# Mutating a nanobody against a bacterial DUF4280 protein

The target is a bacterial DUF4280 domain-containing protein: MGSFILQFGCTILCPHGGVTNVVTTNSRVRVSGSFALLATDTYTITGCPFTTPAGSHPCVTIQWQNEAKRVKVSGNPVLLQTSIGLCKAADGVVQGTALITGVQTRVRGM

The starting nanobody, numbered sequentially rather than by an antibody scheme, is: EVQLVESGGGLVEAGGSLRLSCVASGLTSNTLMLAWFRQVPGQEREFVSHIILIFGTTYYADSVKGRFTISRDNAKNAMYLQMNELKPDDTAVYYCAARNFTNTGNGGYKAYDFWGQGTQVTVSS

Structure prediction before any mutation:
Amino acid sequence: MGSFILQFGCTILCPHGGVTNVVTTNSRVRVSGSFALLATDTYTITGCPFTTPAGSHPCVTIQWQNEAKRVKVSGNPVLLQTSIGLCKAADGVVQGTALITGVQTRVRGM
Amino acid sequence: EVQLVESGGGLVEAGGSLRLSCVASGLTSNTLMLAWFRQVPGQEREFVSHIILIFGTTYYADSVKGRFTISRDNAKNAMYLQMNELKPDDTAVYYCAARNFTNTGNGGYKAYDFWGQGTQVTVSS
Repeated sequence: MGSFILQFGCTILCPHGGVTNVVTTNSRVRVSGSFALLATDTYTITGCPFTTPAGSHPCVTIQWQNEAKRVKVSGNPVLLQTSIGLCKAADGVVQGTALITGVQTRVRGM
Repeated sequence: EVQLVESGGGLVEAGGSLRLSCVASGLTSNTLMLAWFRQVPGQEREFVSHIILIFGTTYYADSVKGRFTISRDNAKNAMYLQMNELKPDDTAVYYCAARNFTNTGNGGYKAYDFWGQGTQVTVSS
């Protein structure tokens, strides 16, 4: 039993609609023609409109949980559709979990 | 082009309810989300609630959470804001807004591309 592997080009959003850009170090392993995303890649959120009474407080980065336990690229776990992305503001406050779509449907991992 | 028309505002006693409607036309695959904002004269527009179109997920400002509910009817191209347990502090002009995927603006109202004309909600004590 496994979950679909996340690939470069899928869409990852914070719950407030910020859009995630990914810089991957994976140059080896592709799924459905795109590089698999790693838990250790850089995930930067831009355009998050979230505010508090104190002012703008956007999500800026993602900390992943429940990444693949068995499928790795150079020792780095791949991300799965079932992985949990904690969306964080610059001060480290978690403001929700990532929303994921556009995941390829051919290759699963654990 | 995206066009947004609000309706349903009015005068209501504290503790009462209103339902606002936003008819949205011209939505495209580039449209990320629809939202409600509100504005008291002399202040910036304040976020109330949003719905992310491709996921159907919703988010609320802390000041309205548990009292307000955003929903959508795709068949009617409409978004709604059900406002319960209204308080005098909820008095404002309420705006419907839409945001494209491509808008990278800072938080708050500056991140939204399209706006309606607004509908007045007045809550009396």

Every structure and outcome here reflects how a prediction model sees the interface, and none comes from a lab measurement.

## The CDR2 aromatics and the CDR3 arginine

The first mutant, Y59S, is predicted to bind less strongly than the starting design, which serves as the baseline. Y59 in the binder's CDR2 rests against target H16 and F50. With serine there, the model cannot place the binder reliably, plausibly because such a short side chain cannot reach those two rings.

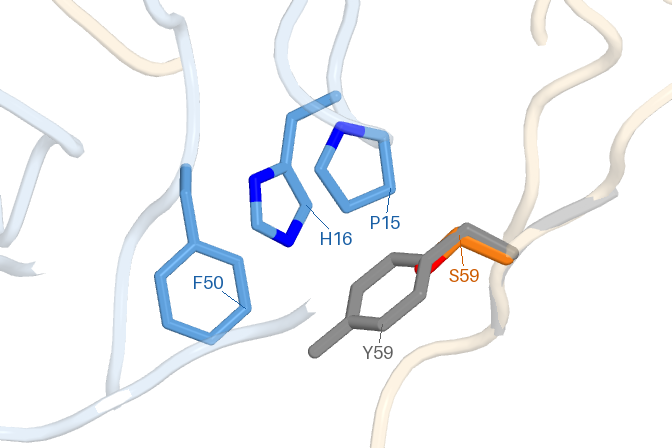
Y59S overlaid on the baseline pose near target P15, H16 and F50, with the old side chain gray, the new one orange and target residues blue. In every panel, a dashed line is a polar contact in that particular model; the text goes by what most predictions agree on, which may be fewer bonds.

Carrying R99F, the binder forms a weaker predicted interaction than the baseline. R99 in CDR3 lies against target G47 and hydrogen bonds to its backbone. Phenylalanine has no side-chain donor to replace that bond, which may be why the mutant has no dependable binding mode.

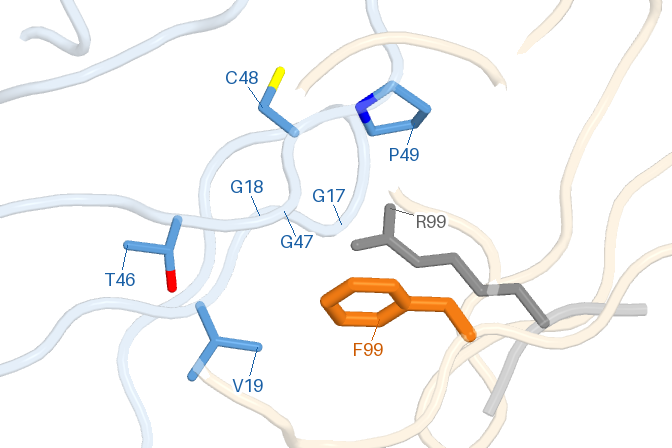
R99F beside target G17 to V19 and T46 to P49.

In the presence of F55I, Y59P and F101V, modelled binding appears diminished. Binder F55 normally covers target L13, L99, I100 and T101, while binder F101 just grazes target V19. Three aromatic rings disappear at once and proline may distort the backbone, but the pose is uncertain and no single mutation can be blamed.

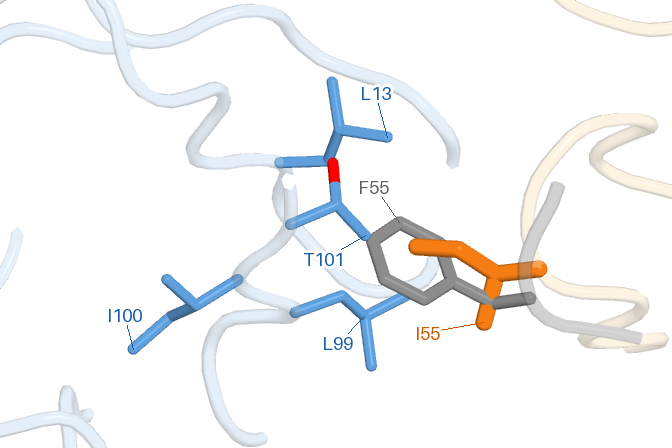
F55I with target L13, L99, I100 and T101.

## Contacts across the three CDRs

What G105K does, basically, is boost predicted binding, so it joins the baseline. The original CDR3 glycine brushes target G47 and C48, and the lysine brushes only G47. These contacts don't explain the gain.

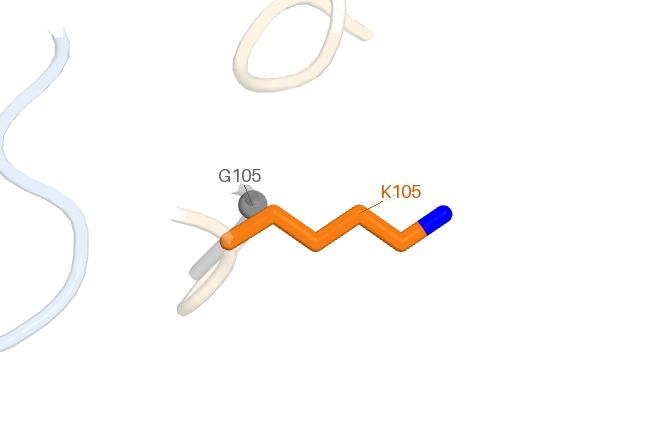
G105K, with no target residue close enough to be drawn.

The I52M mutant is expected to bind less strongly than this new baseline. I52 in CDR2 makes glancing contact with target L13 through G17 and with L99, whereas methionine presses against P15, H16 and L99. Closer contact is not automatically useful: the longer, more flexible chain may crowd a spot where binder H50 already hydrogen bonds to the P15 backbone.

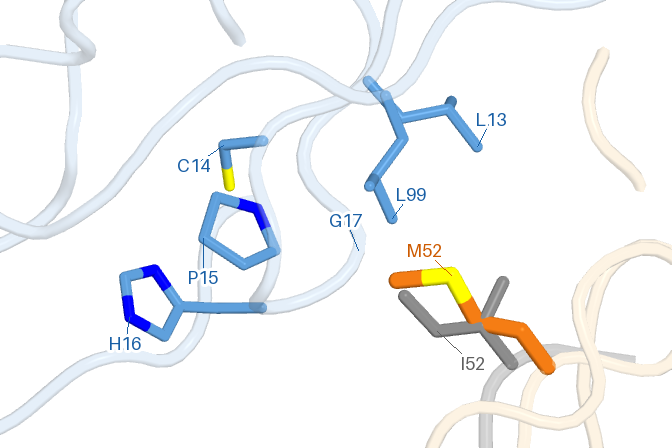
I52M among target L13 to G17 and L99.

With L32M, the computed interaction is far weaker than the baseline's. L32 in CDR1 sits against target L13 and G17, and the mutant cannot be positioned with confidence. Both side chains are hydrophobic, so leucine's shape probably matters here.

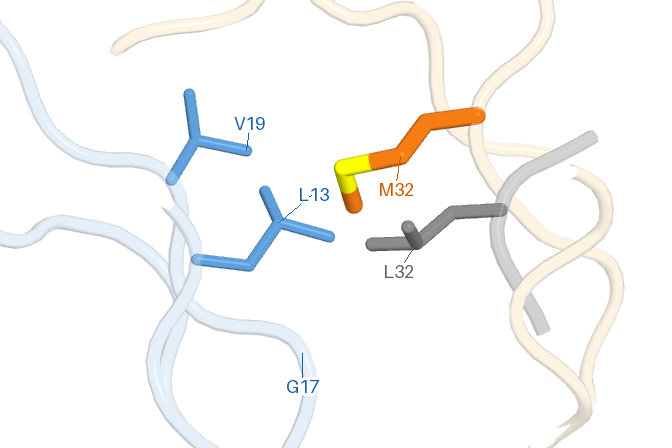
L32M next to target L13, G17 and V19.

## CDR3 and the target loop around P49

With G107D in place, predicted binding is greatly enhanced, and the mutation is carried forward alongside G105K. Binder G107 skims target C48, P49, T51 and S56. The aspartate keeps only a light touch on S56, and binder N106 loses its hydrogen bond to the target G47 backbone. Nothing in these contacts accounts for so large a gain.

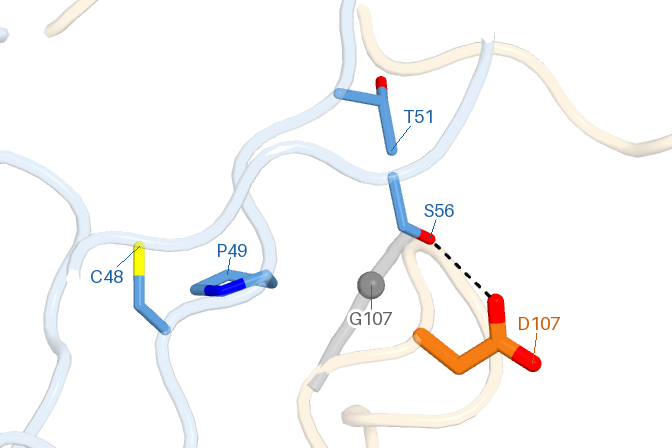
G107D near target C48, P49, T51 and S56.

What T57V, N103S and N106V do together is sharply reduce predicted binding. In the baseline, binder N106 nestles against target G47, C48 and P58, while binder T57 and N103 only just reach target L99 and G47, respectively. The mutant's placement is too uncertain to show which change does the damage.

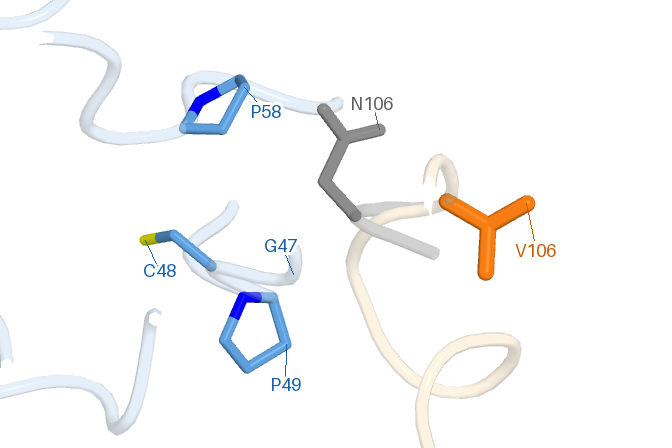
N106V overlaid on the baseline pose, with target G47, C48, P49 and P58.

A mutant combining N103S, N106V and the reversion D107G is predicted to bind more strongly than the baseline, and replaces it. Binder S103 still grazes target G47, V106 lies against target G47 and P58, and G107 skims target P49, T51 and S56. Binder G108 regains the backbone-to-backbone hydrogen bond with target P49 that it has in the starting design. In exchange, target G47 loses its packing with binder R99 and a backbone hydrogen bond with binder T104.

Valine is a reasonable nonpolar partner for a proline ring, but the credit belongs to the whole set. Since N103S and N106V also occur in the previous mutant, that loss probably involves T57V, a poor fit of the pair with D107, or both.

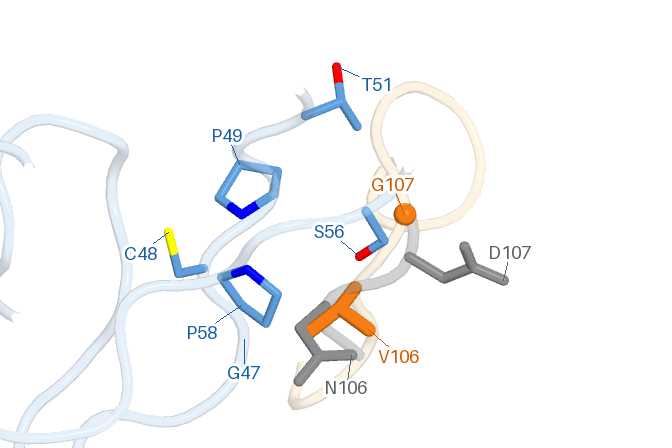
N106V and D107G with target G47 to P49, T51, S56 and P58.

Carrying M33A, R99Y and G108F, the binder has a far weaker modelled interaction. In the baseline, binder M33 leans on target G17, R99 hydrogen bonds to the backbones of target G17 and G47, and G108 bonds to target P49. No trustworthy pose emerges, and any of the three disturbed contacts could be responsible.

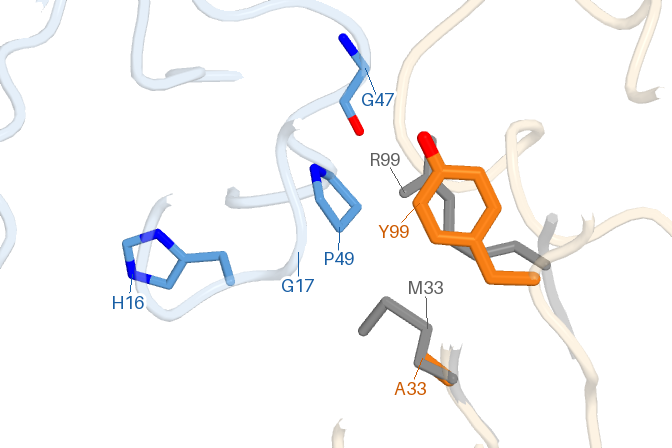
R99Y and M33A overlaid on the baseline pose, with target H16, G17, G47 and P49.

In the presence of G108A alone, predicted binding appears greatly diminished. The backbone hydrogen bond to target P49 disappears, leaving faint contact with P49 and T51. Binder V106 also comes away from target G47 and P58, and added packing of binder L32 on target L13 and binder R99 on target G47 does not compensate. The loop probably needs glycine's small size or backbone freedom to approach this closely.

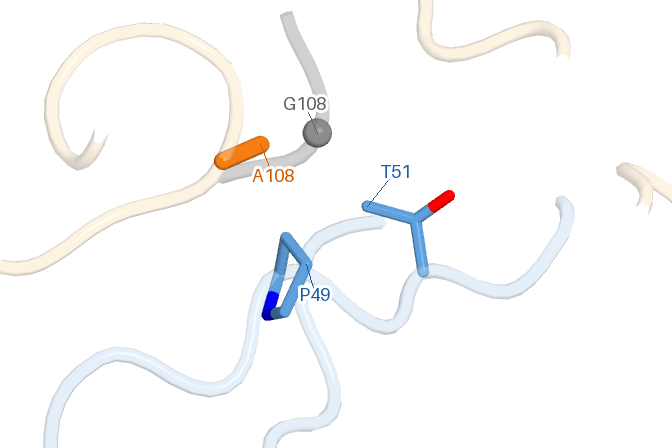
G108A beside target P49 and T51.

## Around target H16 and G17

What Y59S does on the current baseline is reduce predicted binding, as it does on the starting design. This time the pose is interpretable: the serine makes no lasting contact with the target, so the packing against target H16 and F50 is gone. Binder R99 settles against target G47, but that apparently cannot make up for the missing ring.

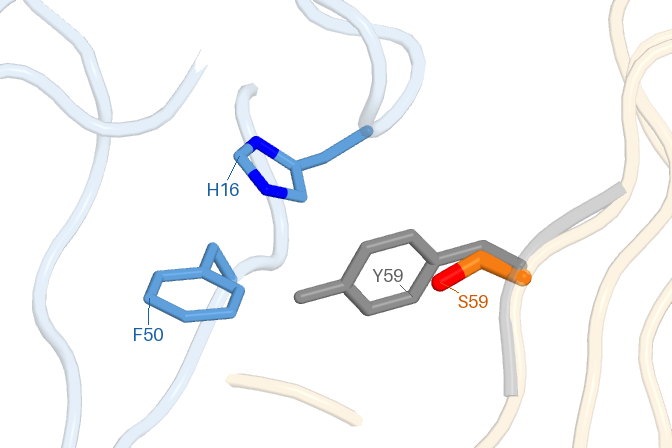
Y59S with target H16 and F50.

The mutant with M33R, R99I and F101V is predicted to bind far less strongly than the baseline, and its position is unresolved. Isoleucine cannot make R99's hydrogen bonds to target G17 and G47, and an arginine replacing binder M33 beside G17 seems to be no substitute. Binder F101 has only marginal contact with target T11, L13 and V19, though its share of the loss cannot be separated out.

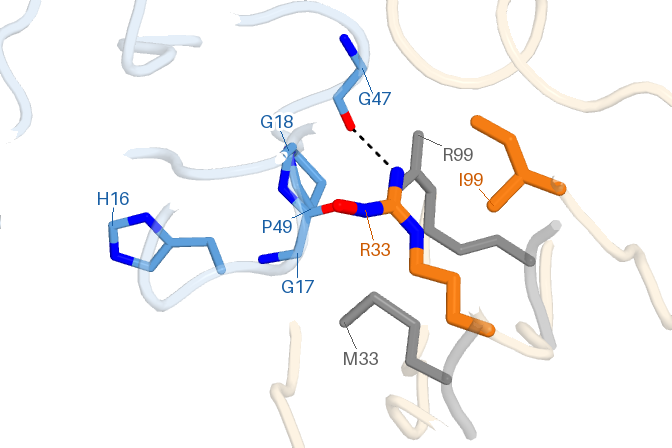
M33R and R99I near target H16, G17, G18, G47 and P49.

## The strand surface around target L13

With F55R, T104H and A111Y, the computed interaction is far weaker, and the model settles on no clear arrangement. F55R brings a charge to the largely hydrophobic patch of target L13, L99, I100 and T101. A111Y puts a large ring where a methyl group meets target P49, and T104H alters a light contact with target T46 and G47. Each could contribute.

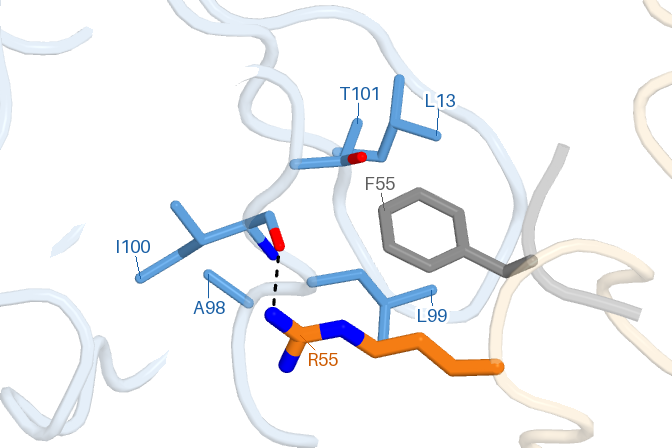
F55R with target L13 and A98 to T101.

In the presence of I54R, F55W and A111Y, modelled binding appears greatly diminished, again without a reliable pose. Binder I54 only skirts target T11 and T101. Tryptophan keeps position 55 aromatic but may be too bulky. Because A111Y and a new charge come with it, this mutant does not rule tryptophan out.

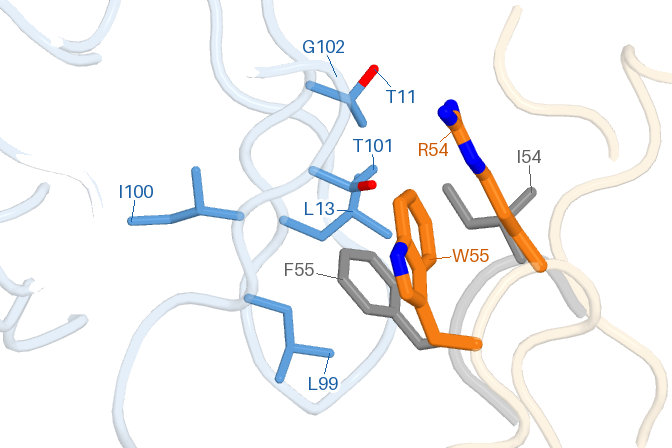
F55W and I54R overlaid on the baseline pose, with target T11, L13 and L99 to G102.

What F55G does by itself is cut predicted binding sharply, leaving the binder's placement in doubt. Here position 55 is isolated. Glycine removes the ring that spans target L13, L99, I100 and T101 and may also loosen CDR2, so F55 is likely a hydrophobic anchor.

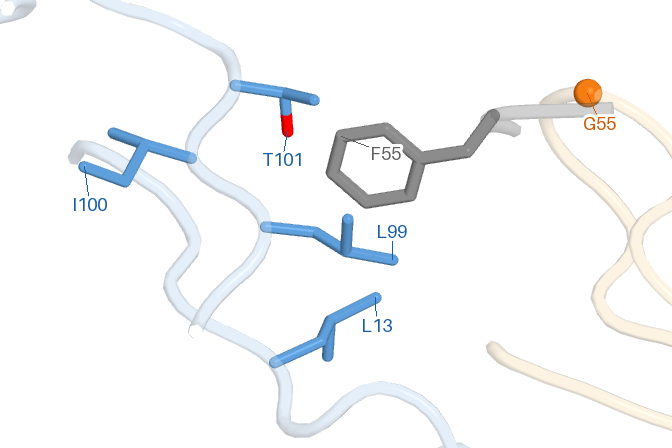
F55G facing target L13, L99, I100 and T101.

The L32I mutant is expected to bind far less strongly than the baseline. Binder L32 rests on target G17 in this background, and the isoleucine version yields no convincing complex. The side chain keeps its size and only moves its branch toward the backbone. Together with L32M, this suggests a strict shape requirement, either at the interface or within CDR1.

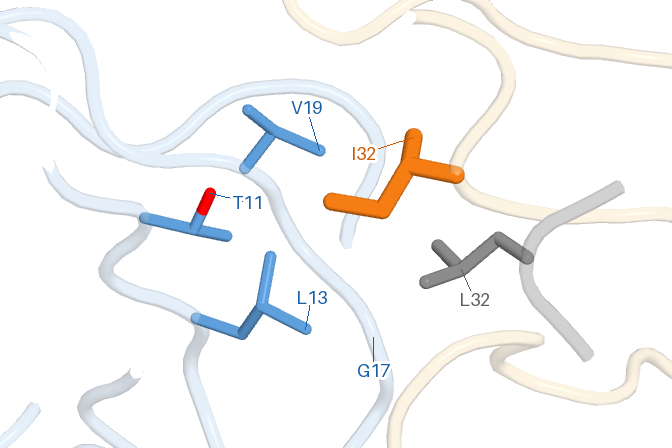
L32I near target T11, L13, G17 and V19.

## The whole interface

The best design carries N103S, G105K and N106V, and its sequence is: EVQLVESGGGLVEAGGSLRLSCVASGLTSNTLMLAWFRQVPGQEREFVSHIILIFGTTYYADSVKGRFTISRDNAKNAMYLQMNELKPDDTAVYYCAARNFTSTKVGGYKAYDFWGQGTQVTVSS

It is predicted to bind far better than the starting nanobody, and its interface is modelled with confidence.

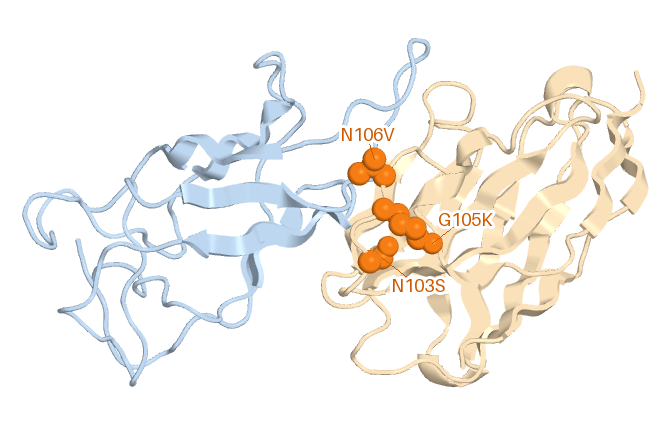
The final complex, with the target pale blue, the binder pale orange and side chains that differ from the start as orange spheres.

The predictions favor a binder that combines aromatic packing with hydrogen bonds to the target's backbone. On the CDR2 side, that means F55 over the patch around target L13 and L99, Y59 against target H16 and F50, and H50 (never varied) bonding to target P15. In CDR1, L32 and M33 supply nonpolar contact with target G17, although M33 is only tested in combinations.

In CDR3, they favor arginine at 99 to bond to target G17 and G47, glycine at 108 to bond to target P49, and probably a small residue at 111 against that same proline. Lysine at 105 helps for reasons the contacts don't reveal. Valine at 106 suits target G47 and P58 when accompanied by S103 and G107, while aspartate at 107 helps in the background with N103 and N106.

The predictions argue against stripping the rings from binder positions 55 and 59, putting a hydrophobic or aromatic residue at 99, or adding even a methyl group at 108. They also disfavor the conservative-looking swaps L32M, L32I and I52M. All the predicted gains come from binder positions 103 to 107, where mutations are best judged in combination with their neighbors.